# Designing a minibinder against a DUF3572 family protein

How can a small protein cover a greasy patch while accommodating the charges around it? That was the problem posed by this site on a DUF3572 family protein from Alphaproteobacteria. Its helices presented leucine, valine, alanine and glycine, bordered by acidic side chains and an arginine. Burying nonpolar surface is generally favorable, whereas taking water away from an unpaired charge is costly.

Target sequence: MPLRSKPDSPNPQVLALAALGWVLESQDRADRYLELTGMDPDTLRAGLGDPAVLVSAIEFLTNHEPDLIRAAEALAVTPEELVAAKDALTP

Starting binder, 94 residues: ERERERERRRRERRRRRWRDEEEIYELLLDIAEVIVDIVEDSEDGDEKAIRRLERLFRAVERVQAENPEFRRRSERRLERLFDRWYRVRKRRRR

In silico complex, binder last:
Amino acid sequence: MPLRSKPDSPNPQVLALAALGWVLESQDRADRYLELTGMDPDTLRAGLGDPAVLVSAIEFLTNHEPDLIRAAEALAVTPEELVAAKDALTP
Amino acid sequence: ERERERERRRRERRRRRWRDEEEIYELLLDIAEVIVDIVEDSEDGDEKAIRRLERLFRAVERVQAENPEFRRRSERRLERLFDRWYRVRKRRRR
Repeated sequence: MPLRSKPDSPNPQVLALAALGWVLESQDRADRYLELTGMDPDTLRAGLGDPAVLVSAIEFLTNHEPDLIRAAEALAVTPEELVAAKDALTP
Repeated sequence: ERERERERRRRERRRRRWRDEEEIYELLLDIAEVIVDIVEDSEDGDEKAIRRLERLFRAVERVQAENPEFRRRSERRLERLFDRWYRVRKRRRR
């Protein structure tokens, strides 16, 4: 608990979960994400508490800039805030 | 010849993997439930987390409207998650 994060930082776990949700809302994005990560739906479900899985969802967005911009808009954050959440969840 | 068969198998596997769209839609509910769990454990209201839940619930409702079988299977679960979210929101209303 000695972590001195930014006072206004969003909860990175919640933001990453919401980003994953956005990825899965579209069949096309969901297909691309699952193919790139090699996960099937059952594996993803089991990993929703796993920071590595949450990071992978944001990494998917950062590697596909149009989706990153759209996700940030949908989540009412900036792309930089999504990247910050990824960094906060990375070991 | 063999390459065409390999591509056909790859396409078939891809279709089977996502043939049941409801499995993906159920993941949206799973995600919502994890977020609800996190928000319920928080002592201070995280208004952004509550709004993100709200957006996710709206996305699920849109999918339910377009997918009657998913709606039937998910109706009670969504209701329970919404009740939990509402109690959290009421607790943190300012």

All structures and effects on binding described here were computed, not measured.

In the starting model, binder helix 2 laid I24, L27, L28, I31, V34, I35 and I38 along the target, with helix 3 alongside. Each step applied a set of swaps to the best design so far, called the current lead. Swaps always refer to binder residues.

## 1. E21->R and E43->G

Binder E21, in helix 2, only grazed target Q27, and loop residue E43 had no lasting contact. The pair was predicted to be harmless, and the current lead stayed. The new R21 lay against target Q27 and hydrogen-bonded to it, perhaps gaining little because water can satisfy the same groups.

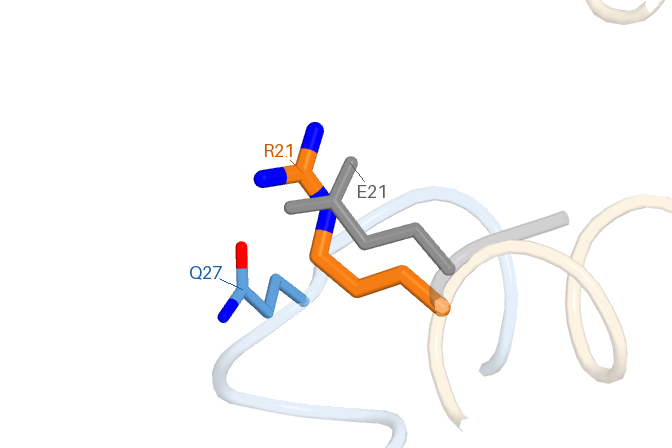
E21->R beside target Q27, with the old side chain gray, the new one orange and the target residue blue. In every panel, a dashed line is a polar contact in that particular model; the discussion ignores those that don't recur across predictions.

## 2. R55->L and A59->G

In binder helix 3, R55 formed a salt bridge with target E25, and A59 rested against the same glutamate. The variant came out level in the prediction and was not kept. Binder L55 met target L75, while G59 hardly reached target E25. A nonpolar contact may have offset the lost ion pair.

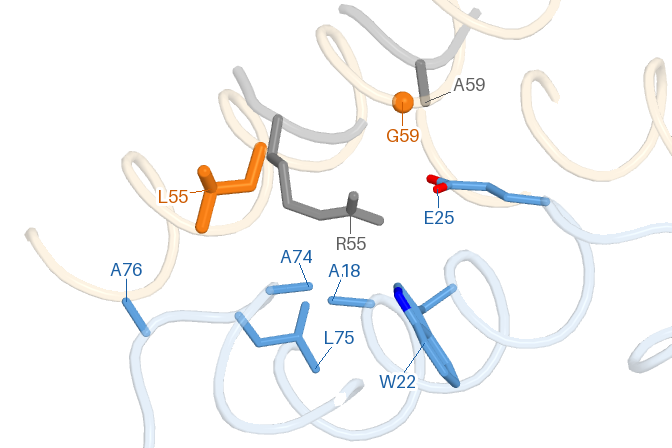
R55->L and A59->G with target W22, E25 and L75.

## 3. E23->D, L27->M and R55->M

Binder E23, in helix 2, touched target P41 near the similarly charged D42. Binder L27 sat among target L24, P41, L44 and R45, and binder R55 paired with target E25. The predicted effect was negative, so the swaps were dropped.

Binder D23 added a backbone hydrogen bond with target R45, M27 kept leucine's partners, and M55 reached target W22 and L75. These contacts did not explain the setback.

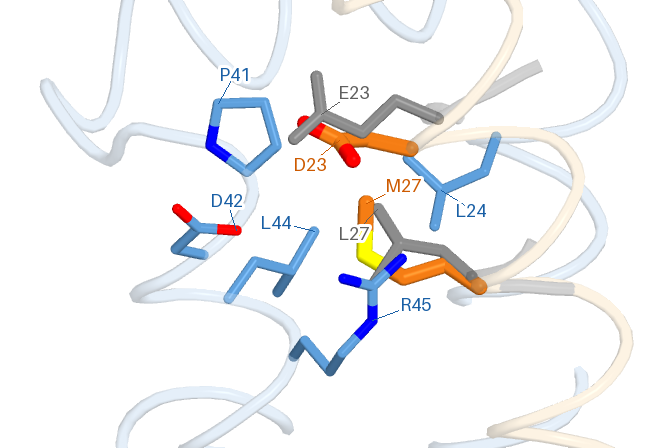
L27->M and E23->D among target L24, P41, D42, L44 and R45.

## 4. R17->E, V34->S and D44->K

Binder V34 touched target L17 and L48, while loop residues R17 and D44 had no stable partners. Predicted affinity was essentially unchanged, and the current lead stood. The smaller, polar S34 retained only target L17, suggesting that valine's reach to target L48 was dispensable.

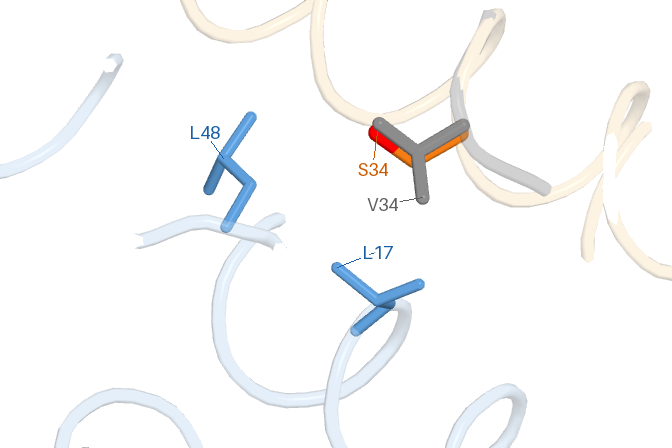
V34->S beside target L17 and L48.

## 5. I38->D and A59->N

Binder I38 covered target Q13 and V14, and binder A59 touched target E25. The swaps were predicted to be very harmful and were discarded. Binder D38 kept only target V14, although N59 gained a hydrogen bond to target E25. Placing a carboxylate against a nonpolar side chain was a plausible cost, but neither swap was tested alone.

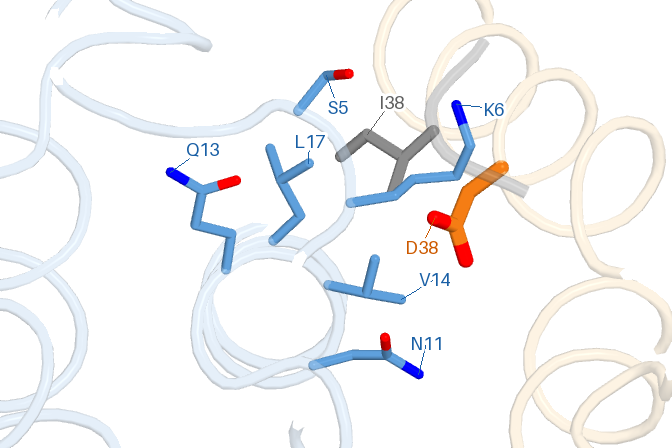
I38->D near target Q13, V14 and L17.

## 6. L27->W and I35->Y

Both swaps introduced aromatic rings into helix 2, where L27 had contacted target L24, P41, L44 and R45, and binder I35 had covered target V14 and L17. The variant came out far behind in the prediction and was dropped. It could not be placed reliably on the target, so its contacts were unknown. One or both rings may have been too bulky to let the helix settle.

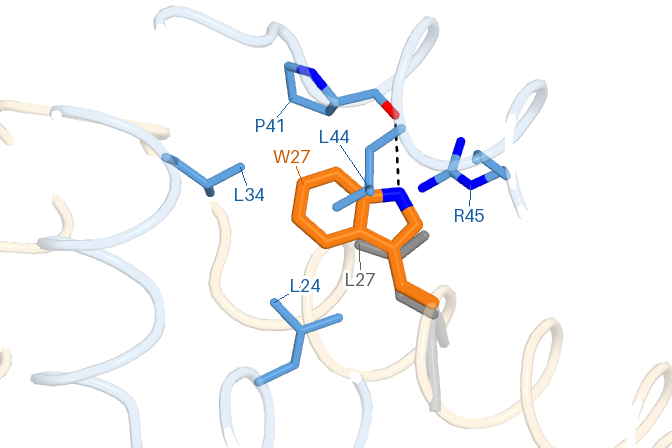
L27->W with target L24, L34, P41, L44 and R45.

## 7. W18->Y and L27->V

Binder loop residue W18 leaned on target L34, while binder L27 occupied its site between target L24, P41, L44 and R45. The predicted effect was neutral, leaving the current lead in place. Binder Y18 found no steady partner, and V27 kept all of leucine's neighbors except target P41. The site apparently accepted a shorter side chain, though opposing effects could have cancelled.

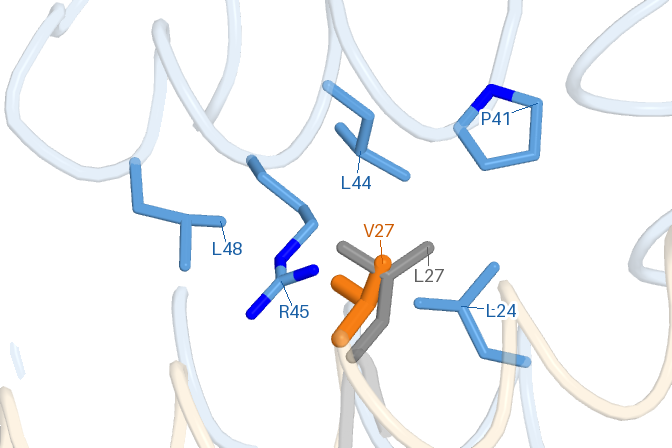
L27->V among target L24, P41, L44 and R45.

## 8. D30->Q, I35->L and I38->L

In helix 2, D30 formed a salt bridge with target R45, while binder I35 and I38 together covered target Q13, V14 and L17. The swaps were expected to reduce affinity sharply and were rejected.

Binder Q30 still touched target R45 but lacked the charge to pair with it, and both leucines kept the isoleucines' partners. The lost salt bridge, the altered branching, or both might have been responsible. Touching the same neighbors need not mean fitting them equally well.

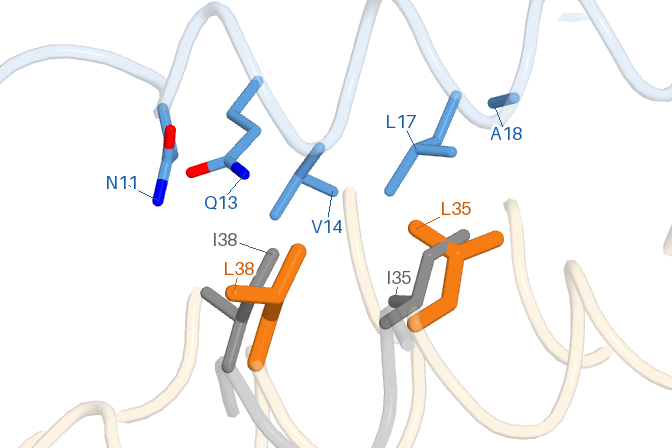
I38->L and I35->L against target Q13, V14 and L17.

## 9. E1->S, R2->N and L27->V

Binder E1 and R2, at the amino terminus, had no persistent target contact, and L27 again started among target L24, P41, L44 and R45. This combination was predicted to be helpful, and all three swaps entered the current lead.

Binder V27 touched target L24, L44 and R45. Meanwhile, binder W18 gained contact with target L44 and a hydrogen bond to the backbone of target M39. The shorter valine may have made room for tryptophan, which would fit the neutral result in step 7, where tryptophan was absent. A contribution from the terminal swaps could not be excluded.

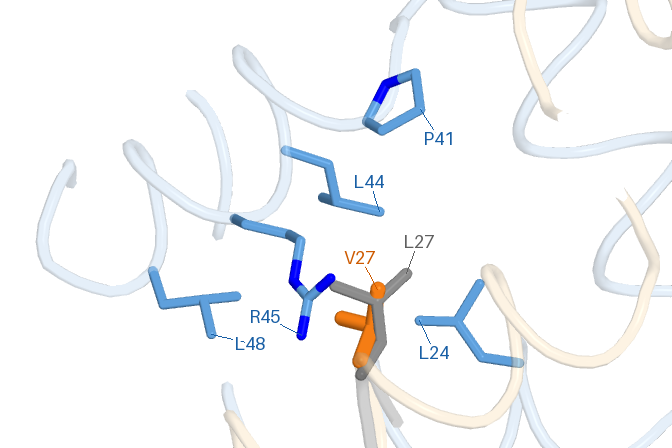
L27->V with target L24, P41, L44, R45 and L48.

## 10. E21->R and R52->L

Binder E21 now hydrogen-bonded to target Q27, and R52, in binder helix 3, lay on target L15 and A18. The pair was expected to enhance affinity, and both swaps were carried forward.

Binder R21 still touched target Q27 and formed a salt bridge with target D31. Binder L52 nestled among target P10, V14, L15, A18 and L75, a nonpolar patch that probably suited an uncharged residue better than arginine. E21->R had brought no evident gain in step 1, but it lacked the salt bridge there, so the credit could not be divided.

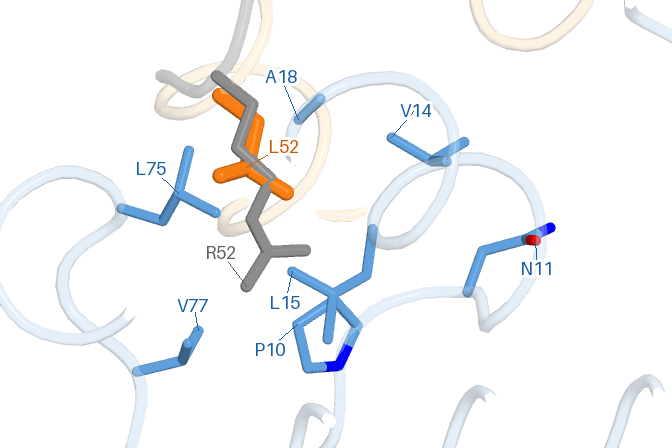
R52->L among target P10, V14, L15, A18 and L75.

## 11. E5->F and R10->P

Neither E5 nor R10, in binder helix 1, engaged the target steadily. The swaps were predicted to be harmless but were not adopted. The new residues also found no partners. Proline usually disrupts helices, so this segment probably mattered little to the modelled interface.

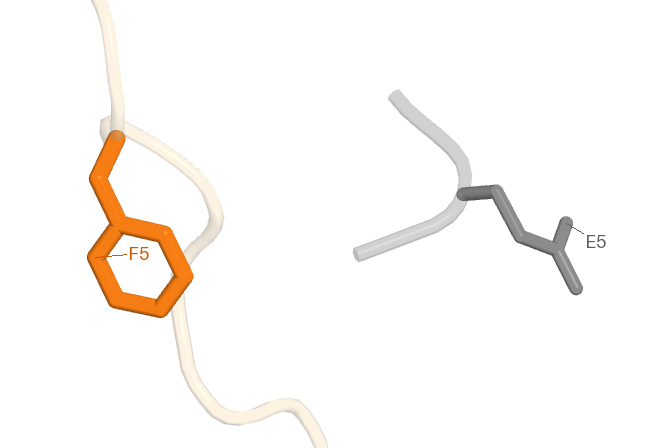
E5->F, with the old binder overlaid on the new pose and no target residue near enough to draw.

## 12. V34->S, A49->E and R51->M

Binder V34 contacted target L17 and L48. In binder helix 3, A49 touched target V14 and R51 had no regular partner. The prediction showed no clear change, so the current lead remained.

Binder S34 again lost target L48, and M51 stayed unengaged. Binder E49 touched target P10 and V14 and hydrogen-bonded to the backbone of target N11, but binder L52 lost target V14. Gains and losses may have balanced.

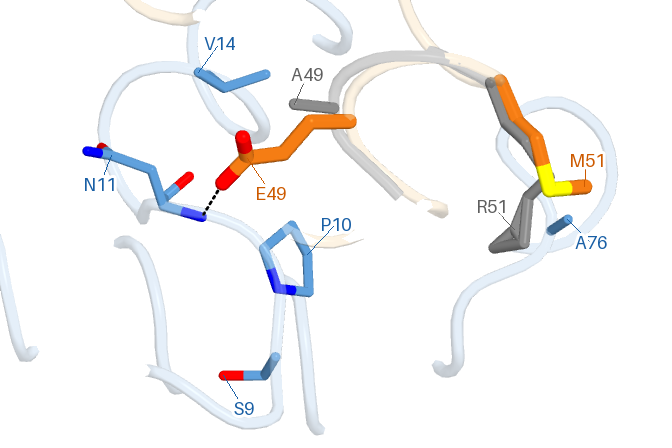
A49->E and R51->M with target P10, N11, V14 and A76.

## 13. A49->E, V88->L and K90->E

Binder A49 rested on target V14, whereas V88 and K90, in binder helix 4, made no lasting contact. This variant came out even in the prediction and was set aside. The helix 4 positions remained uninvolved, and E49 again bonded to the backbone of target N11. Binder L52 again lost target V14, suggesting that neighboring binder positions competed for space.

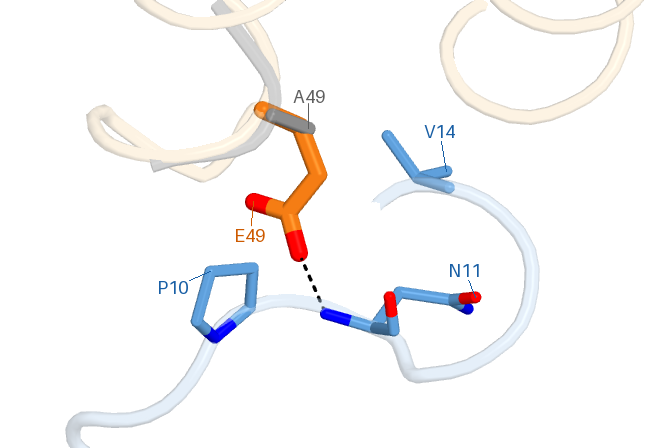
A49->E beside target P10, N11 and V14.

## 14. W18->F, I31->L and L52->Y

Binder W18 touched target L34, D40, P41 and L44 and bonded to the M39 backbone. Binder I31 covered target L17, L20 and L48, and binder L52 filled the patch around target A18. Expected affinity stayed about the same, as did the current lead.

The binder shifted its pose. Its F18 lay against target L24, A30, L34 and P41, with a backbone hydrogen bond to target D31. Binder L31 lost target L48, and Y52 kept only target A18 and L75. Repositioning may have compensated for the changed shapes.

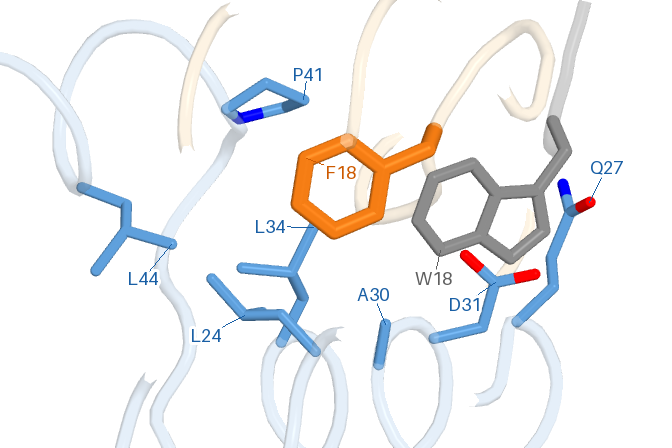
W18->F near target L24, A30, D31, L34 and P41, with the old binder overlaid on the new pose.

## 15. A49->F and R77->Y

Binder A49 touched target V14, and R77, in binder helix 4, sat near the likewise positive target R45. The pair was predicted to be harmful and was dropped.

Binder F49 spread over target P10, N11 and V14, while Y77 had no stable contact. Binder L52 lost target V14, and binder R55 lost target L75. The ring may have disturbed the seating of helix 3, but the V14 loss had been tolerated with glutamate, and position 77 could also have mattered.

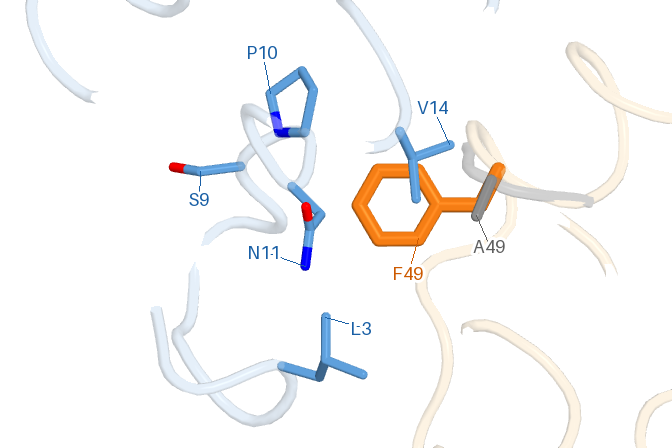
A49->F beside target P10, N11 and V14.

## 16. E26->N and L28->F

In helix 2, E26 formed a salt bridge with target R45, and binder L28 fitted against target G21, L24 and E25. The variant fell behind in the prediction and was not kept.

Binder N26 scarcely reached target R45. Binder F28 kept leucine's partners, but W18 lost target P41 and L44, and binder R21 lost its salt bridge. Either the missing charge or a ring wedged against the target helix could have loosened the modelled fit.

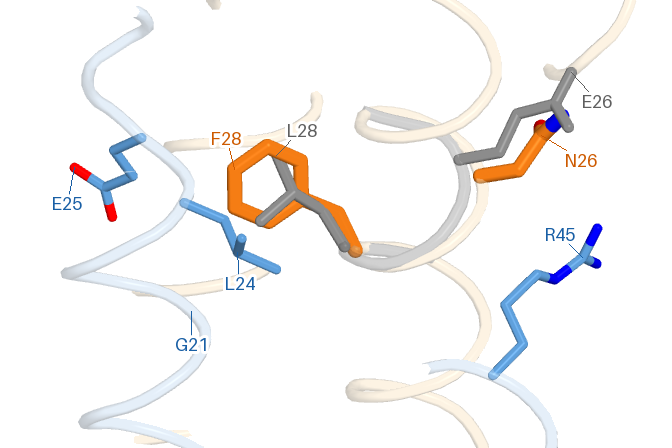
L28->F and E26->N with target G21, L24, E25 and R45.

## 17. R16->E, E23->H and L28->F

Binder loop residue R16 paired with target D42 and, like binder E23, touched target P41. Binder L28 lay over target G21, L24 and E25. The predicted effect was negative, and the current lead was retained.

Binder E16 lost arginine's contacts, while H23 and F28 kept their predecessors' partners. Binder W18 lost target L34, P41 and its bond to M39. Both F28 variants thus unsettled the tryptophan, casting suspicion on the ring, although each also removed a salt bridge.

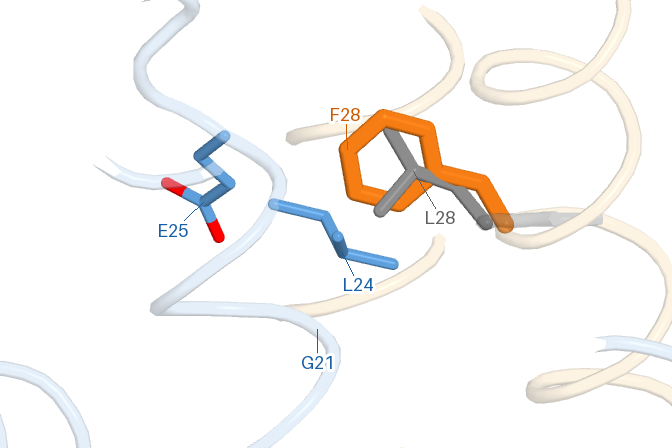
L28->F against target G21, L24 and E25.

## 18. D46->A, R51->S and L52->I

Binder loop residue D46 brushed target N11, binder R51 had no steady partner, and L52 contacted target P10, V14, L15, A18 and L75. The swaps were predicted to be harmless but were not taken up. Binder A46 and S51 made no lasting contact, and I52 retained only target A18. Together with step 14, this suggested that avoiding arginine at position 52 mattered more than leucine's exact fit.

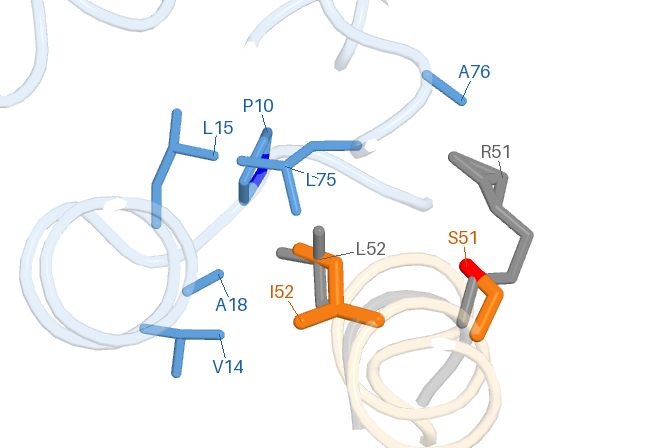
L52->I and R51->S with target V14, L15, A18 and L75.

## The resulting design and what the target wanted

The best design overall emerged from step 10. Carrying E1->S, R2->N, E21->R, L27->V and R52->L, it came out far ahead of the start in the prediction, with a confidently modelled interface.

Final sequence: SNERERERRRRERRRRRWRDREEIYEVLLDIAEVIVDIVEDSEDGDEKAIRLLERLFRAVERVQAENPEFRRRSERRLERLFDRWYRVRKRRRR

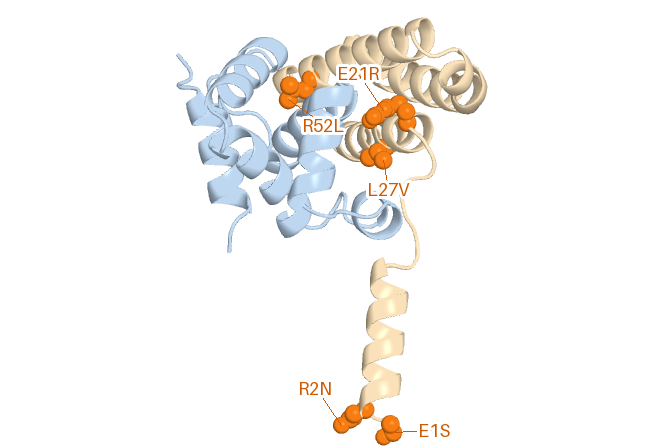
The final complex, with the target pale blue, the binder pale orange and side chains differing from the start as orange spheres.

The predictions favored an aliphatic face on binder helix 2, made of I24, V27, L28, I31, I35 and I38, with position 34 also tolerating serine. Valine at 27 fared best alongside binder W18, which reached the target's M39 backbone and L44. On helix 3, they favored an uncharged, largely nonpolar residue at 52, where variants with leucine, isoleucine or tyrosine fared similarly.

Around this core, the preferred design matched charges: binder R16 with target D42, binder R21 with target D31, binder E26 and D30 with target R45, binder K48 with target E81, and binder R55 and R62 with target E25. Some pairs appeared dispensable, and extra hydrogen bonds did not reliably improve predicted binding.

Although swaps were always tested in groups, the predictions argued against large rings at binder positions 27, 28, 35 and 49, against aspartate at 38, and against removing the charge at 30 while reshaping the isoleucines at 35 and 38.